A phenylalanine on a β-strand, flanked along the chain by a tyrosine and a glutamate, marked the site on this target, a YopX domain-containing protein from Maribacter sp. Its partner was a 93-residue minibinder. Every structure and every effect on binding described here came from computation, not experiment.

Target sequence: MKSQELRIGNWVDFEYGETERTYGFETQIEDAEDLVQIEHGNMKCRAIPLTKEWLEKFGFVKKTHSYTKDRISIKEQRKGYYFYHTGMEIKYVHQVQNLYYALTNEELTLKDETVIKD

Starting binder: QPPRPSRRDKERAAEALFYVLARIYAGGKISDEELEAMRELAKENGFRISPEFLRDGVARYKPVDEVIREISKFFSPEETKKFEELLREAERQ

Predicted complex (target, then binder):
């Protein structure tokens, strides 16, 4: 994953530790300092594979052959996700975020922000 | 309204969660299946902890209340109580 693909607000998986002894968490990039640290290799992060669960969390609704939000349709085919209009494969959560922003000028947000349980 | 948890809060919670799971594992008082269920619970809440890391244990003990406070920012009261009960049981030897 190239740091040039990332924007503030993109979901990534931060990982700590070495070799097989790791722990980590998924979170959004918060600011430009995060991007600098990722670019310089000081914070190890990985792209989050796109799943139907992520699409649903973003508010995409399952149709017969696709997941649709507003006018953006993503086709699920075999084990991949594809932008319906062009057939381009979308592999990662941050890519769907950036596609949605490019097409709508709006940021994707989690449909259900109930992760805070207090 | 509590403030939105930051990446830094998630980082501290991940460290605390690793501590809890490593202590529970070292205590030997729960089954492998229960340990995996607790790891899955953490994963459902967005935290990954490799099982290999748990086997190494922890270098230094931490106050239970401090650890549980950090975890509580990301887990339900019921889930947090589950982690606390298992951690305190592990501490009893």
């Amino acid at each position: 994953m190239k740091s040039q693909e990332l924007r503030i607000g993109n979901w990534v998986d931060f990982e700590y530790g070495e070799t097989e002894r790791t722990y980590g968490f998924e979170t959004q990039i918060e600011d430009a300092e995060d991007l600098v640290q990722i670019e310089h290799g000081n914070m190890k992060c990985r792209a989050i594979p796109l799943t139907k669960e992520w699409l649903e969390k973003f508010g995409f609704v399952k149709k017969t052959h696709s997941y649709t939000k507003d006018r953006i349709s993503i086709k699920e085919q075999r084990k991949g996700y594809y932008f319906y209009h062009t057939g381009m494969e979308i592999k990662y959560v941050h890519q769907v975020q950036n596609l949605y922003y490019a097409l709508t000028n709006e940021e994707l947000t989690l449909k259900d922000e109930t992760v805070i349980k207090d | 309204q509590p403030p939105r948890p930051s990446r830094r809060d998630k980082e501290r919670a991940a460290e605390a969660l690793f501590y809890v799971l490593a202590r529970i594992y070292a205590g030997g008082k729960i089954s492998d299946e229960e340990l995996e269920a607790m790891r899955e619970l953490a994963k459902e809440n967005g935290f990954r902890i490799s099982p290999e890391f748990l086997r190494d244990g922890v270098a230094r003990y931490k106050p239970v209340d401090e650890v549980i406070r950090e975890i509580s920012k990301f887990f339900s009261p019921e889930e947090t109580k589950k982690f606390e009960e298992l951690l305190r049981e592990a501490e009893r030897q």

All mutations were made in the binder, each mutant being built on and compared with the best sequence so far, called the working design.

## Mutant 1: K10F

K10, in the binder's first helix, lay against target F25 and hydrogen-bonded to the backbone of target E26. The predicted effect of K10F on binding was a large loss, and the starting design stayed. No reliable pose emerged. A rigid ring may have fitted poorly where a flexible chain had run.

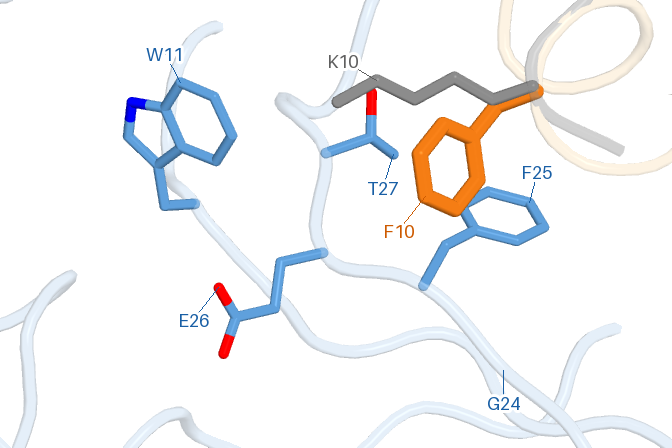
K10F overlaid on the earlier pose near target F25 and E26, with the old side chain gray, the new one orange and target residues blue. Dashes in these pictures mark polar contacts in a single prediction; some don't hold up in repeat predictions, and the text doesn't count them.

## Mutant 2: E11L, R48Y, S50Y, A59K

Binder E11 rested on target Y16 and F25. On the binder's strand, R48 formed salt bridges with target D13 and E15, while nearby S50 bonded to the target backbone at E20 and T22. Binder A59 had no steady contact.

With E11L, R48Y, S50Y and A59K, the complex was predicted to form more readily, and this became the working design. L11 added target Y23 to its aromatic neighbors. Y48 hydrogen-bonded to target E26, and Y50 to target D13 while covering R21, T22 and Y23. Both tyrosines kept the backbone pairing, and K59 formed a salt bridge with target E18. Burying more surface while retaining polar bonds plausibly helped, though no single mutation could be credited.

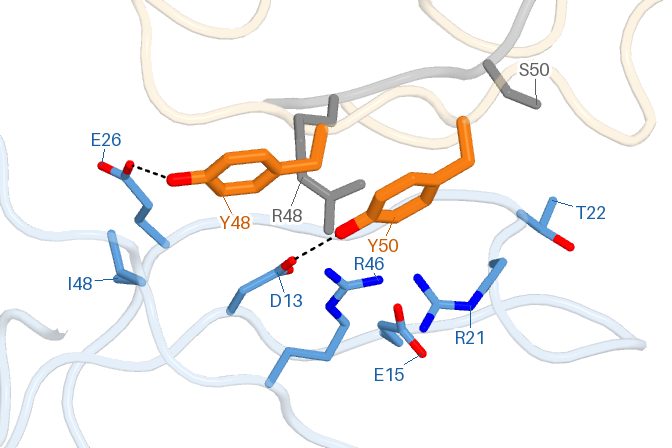
R48Y and S50Y beside target D13, E15, R21, T22 and E26.

## Mutant 3: R7Y

R7, in the first helix, lay against target F14 and F25, bonded to the backbone of target Q28 and formed salt bridges with target E30 and D34. R7Y sharply compromised the computed affinity and was dropped. The model found no dependable pose, probably because tyrosine could offer packing but no charge for the acidic pair.

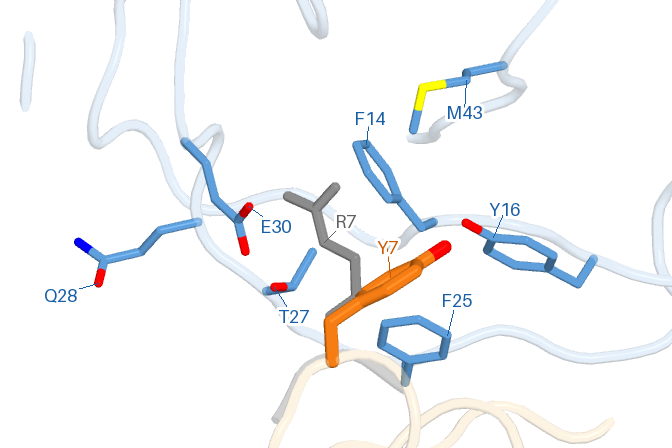
R7Y overlaid on the earlier pose near target F14, F25 and E30.

## Mutant 4: Q1S, P3Y, R4N, F53H

Binder Q1, P3 and R4 had no lasting contacts, and loop residue F53 rested on target T19. The mutant carrying Q1S, P3Y, R4N and F53H was expected to bind more tightly than the working design, and replaced it.

The backbone of S1 bonded to target E33 and D34, and N4 bonded to target E30. Y3 and H53 only grazed the target, while binder P2 settled on target F14 and binder R7 gained a bond to target T27. Anchoring the N-terminus may explain the gain, but the mutations were not tested separately.

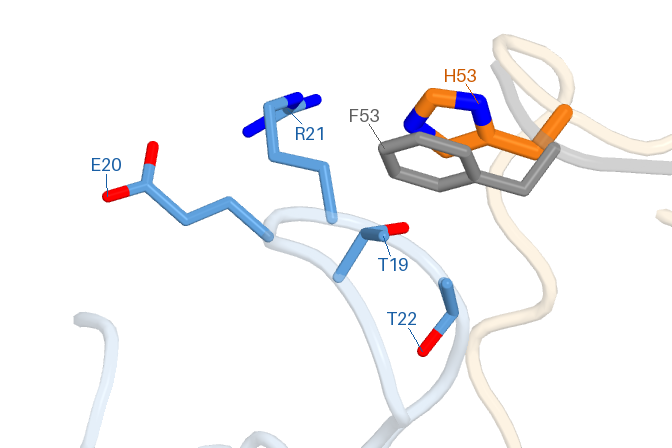
F53H beside target T19, E20, R21 and T22.

## Mutant 5: Y48L

Binder Y48 spanned target D13, G24, F25 and E26, pairing with the backbone of G24 and hydrogen-bonding to E26. For Y48L, the prediction was a large loss, so tyrosine stayed. No convincing pose was found. Leucine, shorter and nonpolar, presumably suited these acidic neighbors poorly.

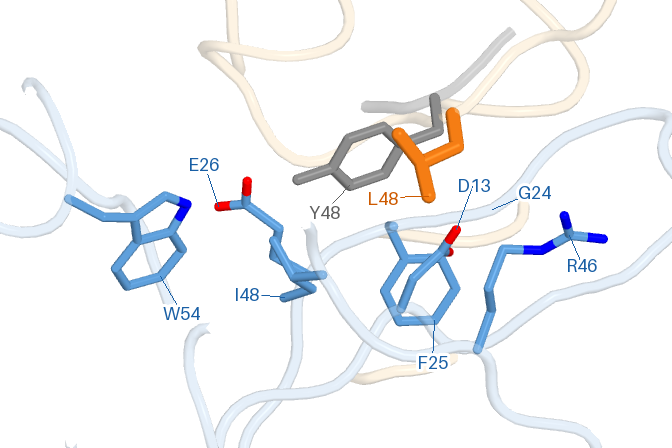
Y48L overlaid on the earlier pose near target D13, G24 and E26.

## Mutant 6: F47W

F47, on the binder's strand, packed against target F25. After F47W, the complex was predicted to form far less readily, and the mutation was discarded. The binder could not be placed with confidence, suggesting too little room for the larger ring system.

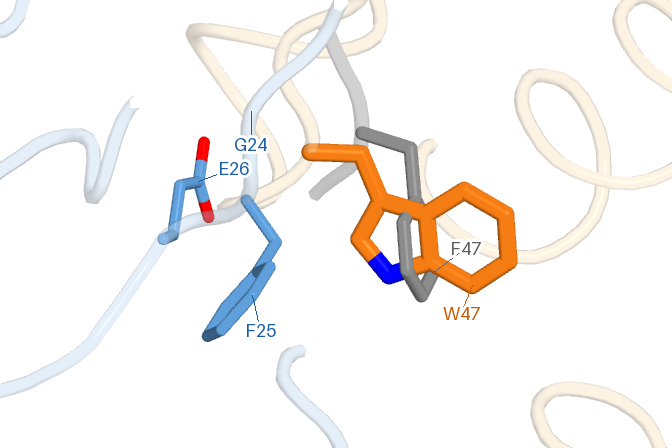
F47W overlaid on the earlier pose near target G24, F25 and E26.

## Mutant 7: S1P, N4S, L11E, K59G

Binder S1 bonded to target E33 and D34, N4 to target E30, and L11 touched target Y16. Binder K59 no longer had a steady partner. Together, S1P, N4S, L11E and K59G greatly weakened the modelled affinity and were rejected.

No trustworthy pose remained. Proline and the shorter serine may have loosened the N-terminus. Glutamate at 11 had been accommodated in the starting design, so it could not simply be blamed.

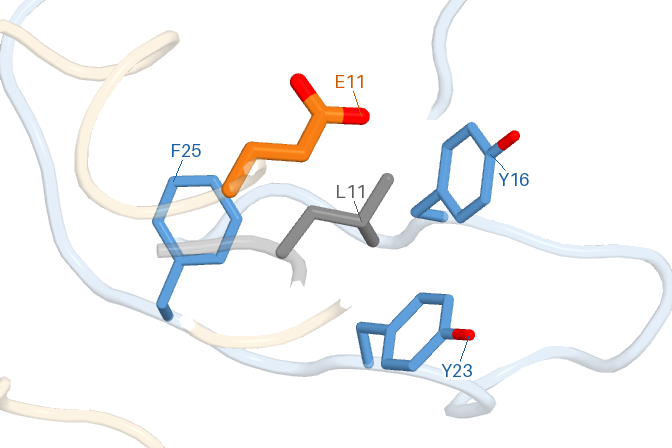
L11E beside target Y16, Y23 and F25.

## Mutant 8: K10Y

Binder K10 still lay on target F25 and bonded to the backbone of target E26. The K10Y mutant was expected to bind much less tightly and was set aside. As with phenylalanine, the pose was uncertain. An added hydroxyl evidently did not make a ring acceptable here.

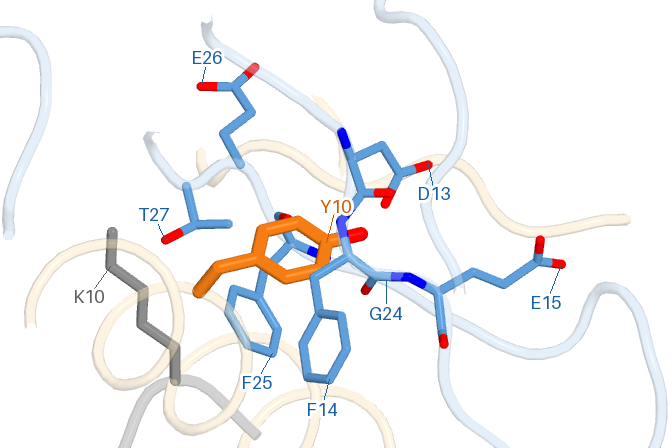
K10Y overlaid on the earlier pose near target F25, E26 and T27.

## Mutant 9: Y48I

Binder Y48 reached from target D13 to target E26. The computed verdict on Y48I was a large loss, leaving the working design unchanged.

I48 retained the backbone pairing with target G24 and touched target D13, but lost target F25 and E26. Binder R7 also lost its bond to target T27, although binder H53 gained one to the backbone of target E20. Strand pairing alone seemed insufficient. The tolerated residues, arginine and tyrosine, both offered length and a polar tip.

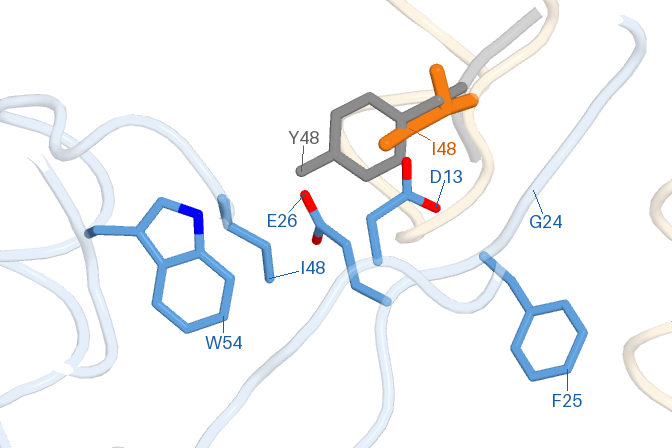
Y48I beside target D13, G24, F25 and E26.

## Mutant 10: A90G

A90, in the binder's fourth helix, made no steady contact with the target. With A90G, the complex was predicted to form more readily, and the mutation joined the working design. G90 made no contact either, while distant binder P2 moved from target F14 to target E33. The contacts did not explain the gain.

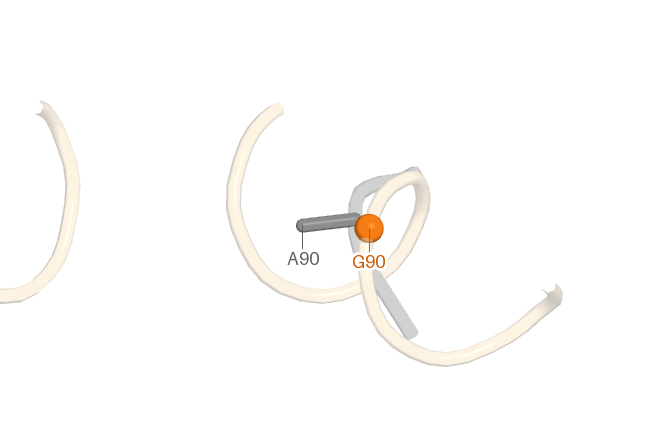
A90G, with no target residue close enough to be drawn.

## Mutant 11: Y3F

Binder Y3 now leaned on target F14. Y3F substantially reduced the predicted affinity and was not kept. F3 had no stable contact, binder S1 lost target E33, and binder P2 lost target E33 and Q37. New contacts from binder L11 and H53 did not compensate. The hydroxyl may have helped position the N-terminus, although it had shown no hydrogen bond to the target.

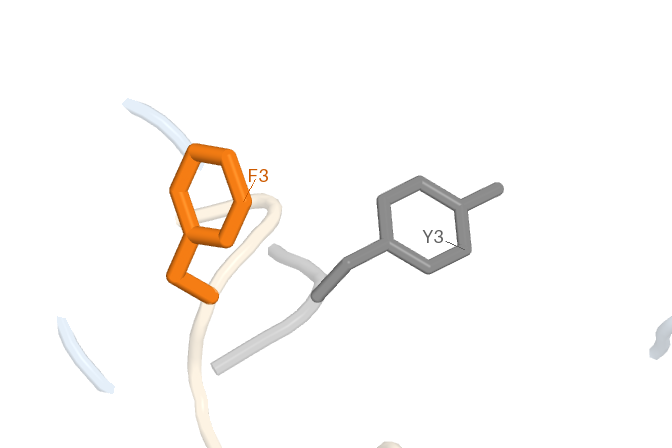
Y3F with the old binder laid onto the new pose and no target residue close enough to be drawn.

## Mutant 12: P2L, Y3M, R7Q, Y48E

Binder P2 sat against target E33, Q37 and M43, and Y3 against target F14. R7 held target E30 and D34, and Y48 bonded to target E26. The P2L, Y3M, R7Q and Y48E mutant was expected to bind far less tightly and was abandoned.

It had no credible pose. Removing the charge at 7 and placing an acid near target D13 and E26 were both plausible causes.

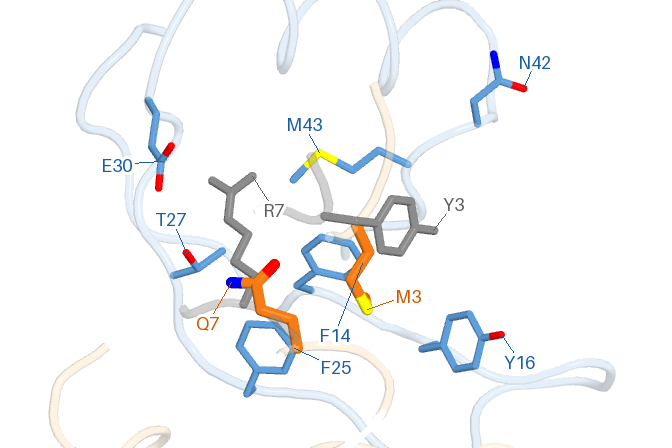
R7Q and Y3M overlaid on the earlier pose near target F14, F25 and E30.

## Mutant 13: R7E, F18I, G46L, E52W

Besides R7 with its salt bridges, this set involved binder F18, lying on target T22 and Y23, G46, paired with the backbone of target E26, and E52, which brushed target R21. The prediction for R7E, F18I, G46L and E52W was a large loss, and none was retained.

The pose was unresolved. E7 would probably repel target E30 and D34, and L46 might crowd the backbone pairing, but their effects could not be separated.

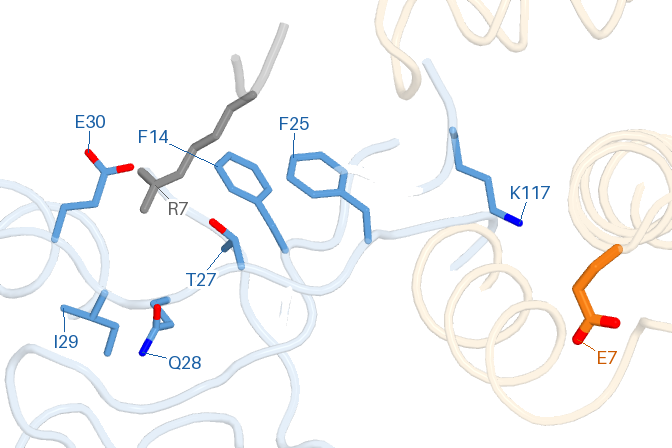
R7E overlaid on the earlier pose near target F14, F25 and E30.

## Mutant 14: F47L

Binder F47 still rested against target F25. With F47L, the complex was predicted to form much less readily, so phenylalanine stayed. L47 only skimmed target G24 and F25, the pose shifted, and binder S1 and P2 lost contacts around target E33. Alongside F47W, this suggested a close fit to phenylalanine's size and shape.

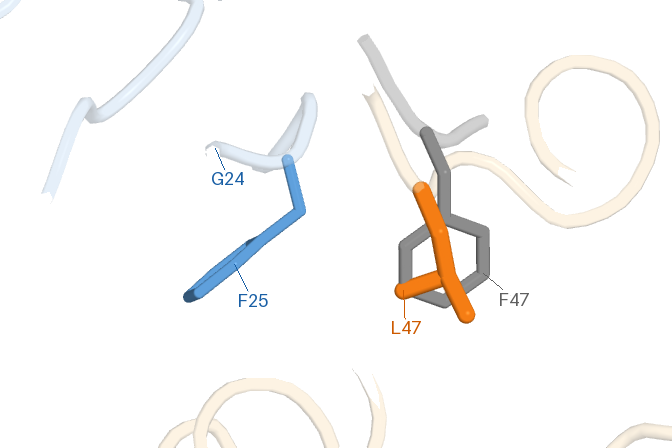
F47L beside target G24 and F25.

## Mutant 15: N4H, K10F, Y50T, F74Y

Binder N4 bonded to target E30, K10 lay on target F25, Y50 stretched from target D13 to R21 and R46, and F74 grazed target K117. Combining N4H, K10F, Y50T and F74Y severely compromised the computed affinity, and the set was rejected.

No firm pose appeared. K10F had already been damaging alone, so little could be inferred about the others.

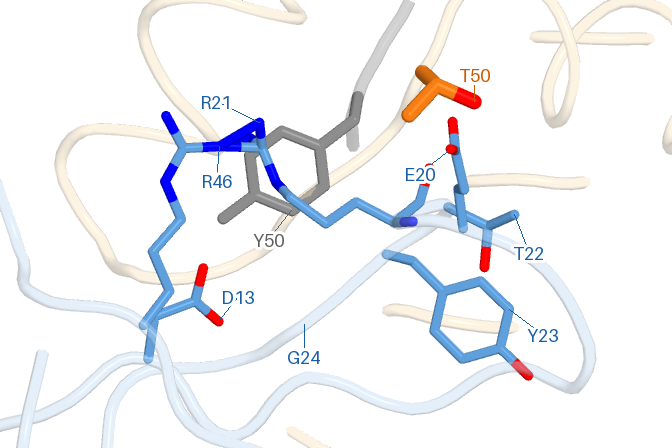
Y50T overlaid on the earlier pose near target D13, R21, T22 and Y23.

## Mutant 16: N4E, F47W, Y48S, S76W

Binder N4 engaged target E30, F47 and Y48 lay along the target strand, and S76 brushed target K117. The N4E, F47W, Y48S and S76W mutant was expected to bind far more weakly and was discarded.

Its placement was unreliable. F47W alone might have sufficed, though S48 also lacked tyrosine's reach and E4 put an acid near target E30.

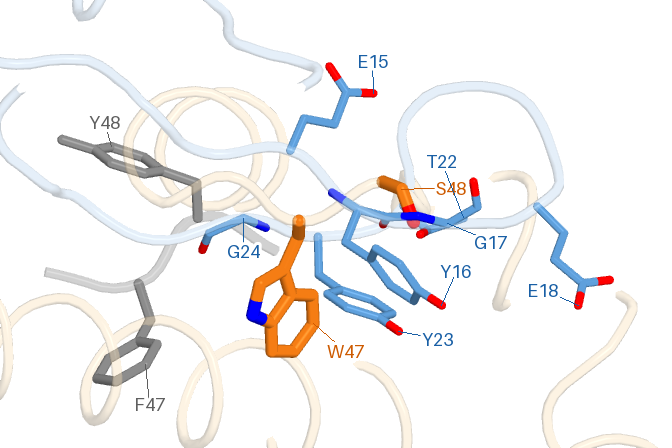
Y48S and F47W overlaid on the earlier pose, with target E15, Y23 and G24.

## Mutant 17: S1H, K43V, N45L, I49L

Binder S1 bonded to target E33 and N45 to target K117. Binder K43 lightly touched target E26, as I49 did target T22 and Y23. The modelled result of S1H, K43V, N45L and I49L was a large loss, and the working design stood.

No pose was convincing. L45 gave up a polar side chain, and L49 might have favored the strand less than isoleucine, but neither was tested alone.

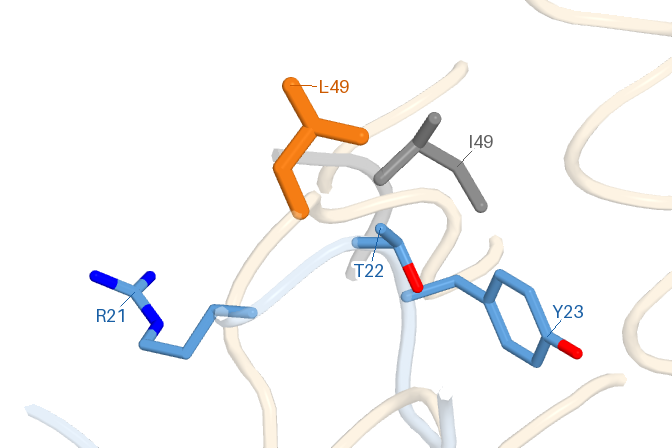
I49L overlaid on the earlier pose near target R21, T22 and Y23.

## What the target wanted

The best design was mutant 10, carrying Q1S, P3Y, R4N, E11L, R48Y, S50Y, F53H, A59K and A90G. It had a confidently modelled interface and was predicted to bind far better than the start.

Final binder: SPYNPSRRDKLRAAEALFYVLARIYAGGKISDEELEAMRELAKENGFYIYPEHLRDGVKRYKPVDEVIREISKFFSPEETKKFEELLREGERQ

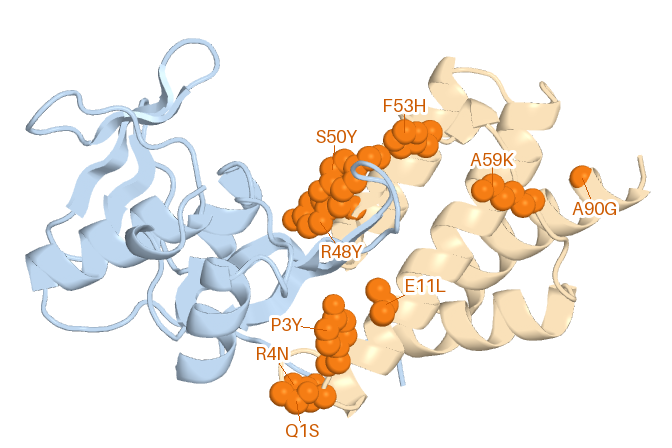
The final complex, with the target pale blue, the binder pale orange and side chains that differ from the start as orange spheres.

The predictions favored a binder that surrounded target F25, using arginine at 7 to also reach target E30 and D34, flexible lysine at 10, and phenylalanine at 47. They favored backbone pairing from binder positions 46, 48 and 50 to target E26, G24 and T22, with a long, polar-tipped side chain at 48. Tyrosine at 3 appeared to steady the N-terminus against the target. Leucine at 11, tyrosine at 50 and the polar residues at 1 and 4 were supported only in combination.

The predictions disfavored rings at 10, loss of the positive charge at 7, larger or smaller replacements at 47, branched aliphatic residues at 48, and removal of the hydroxyl at 3.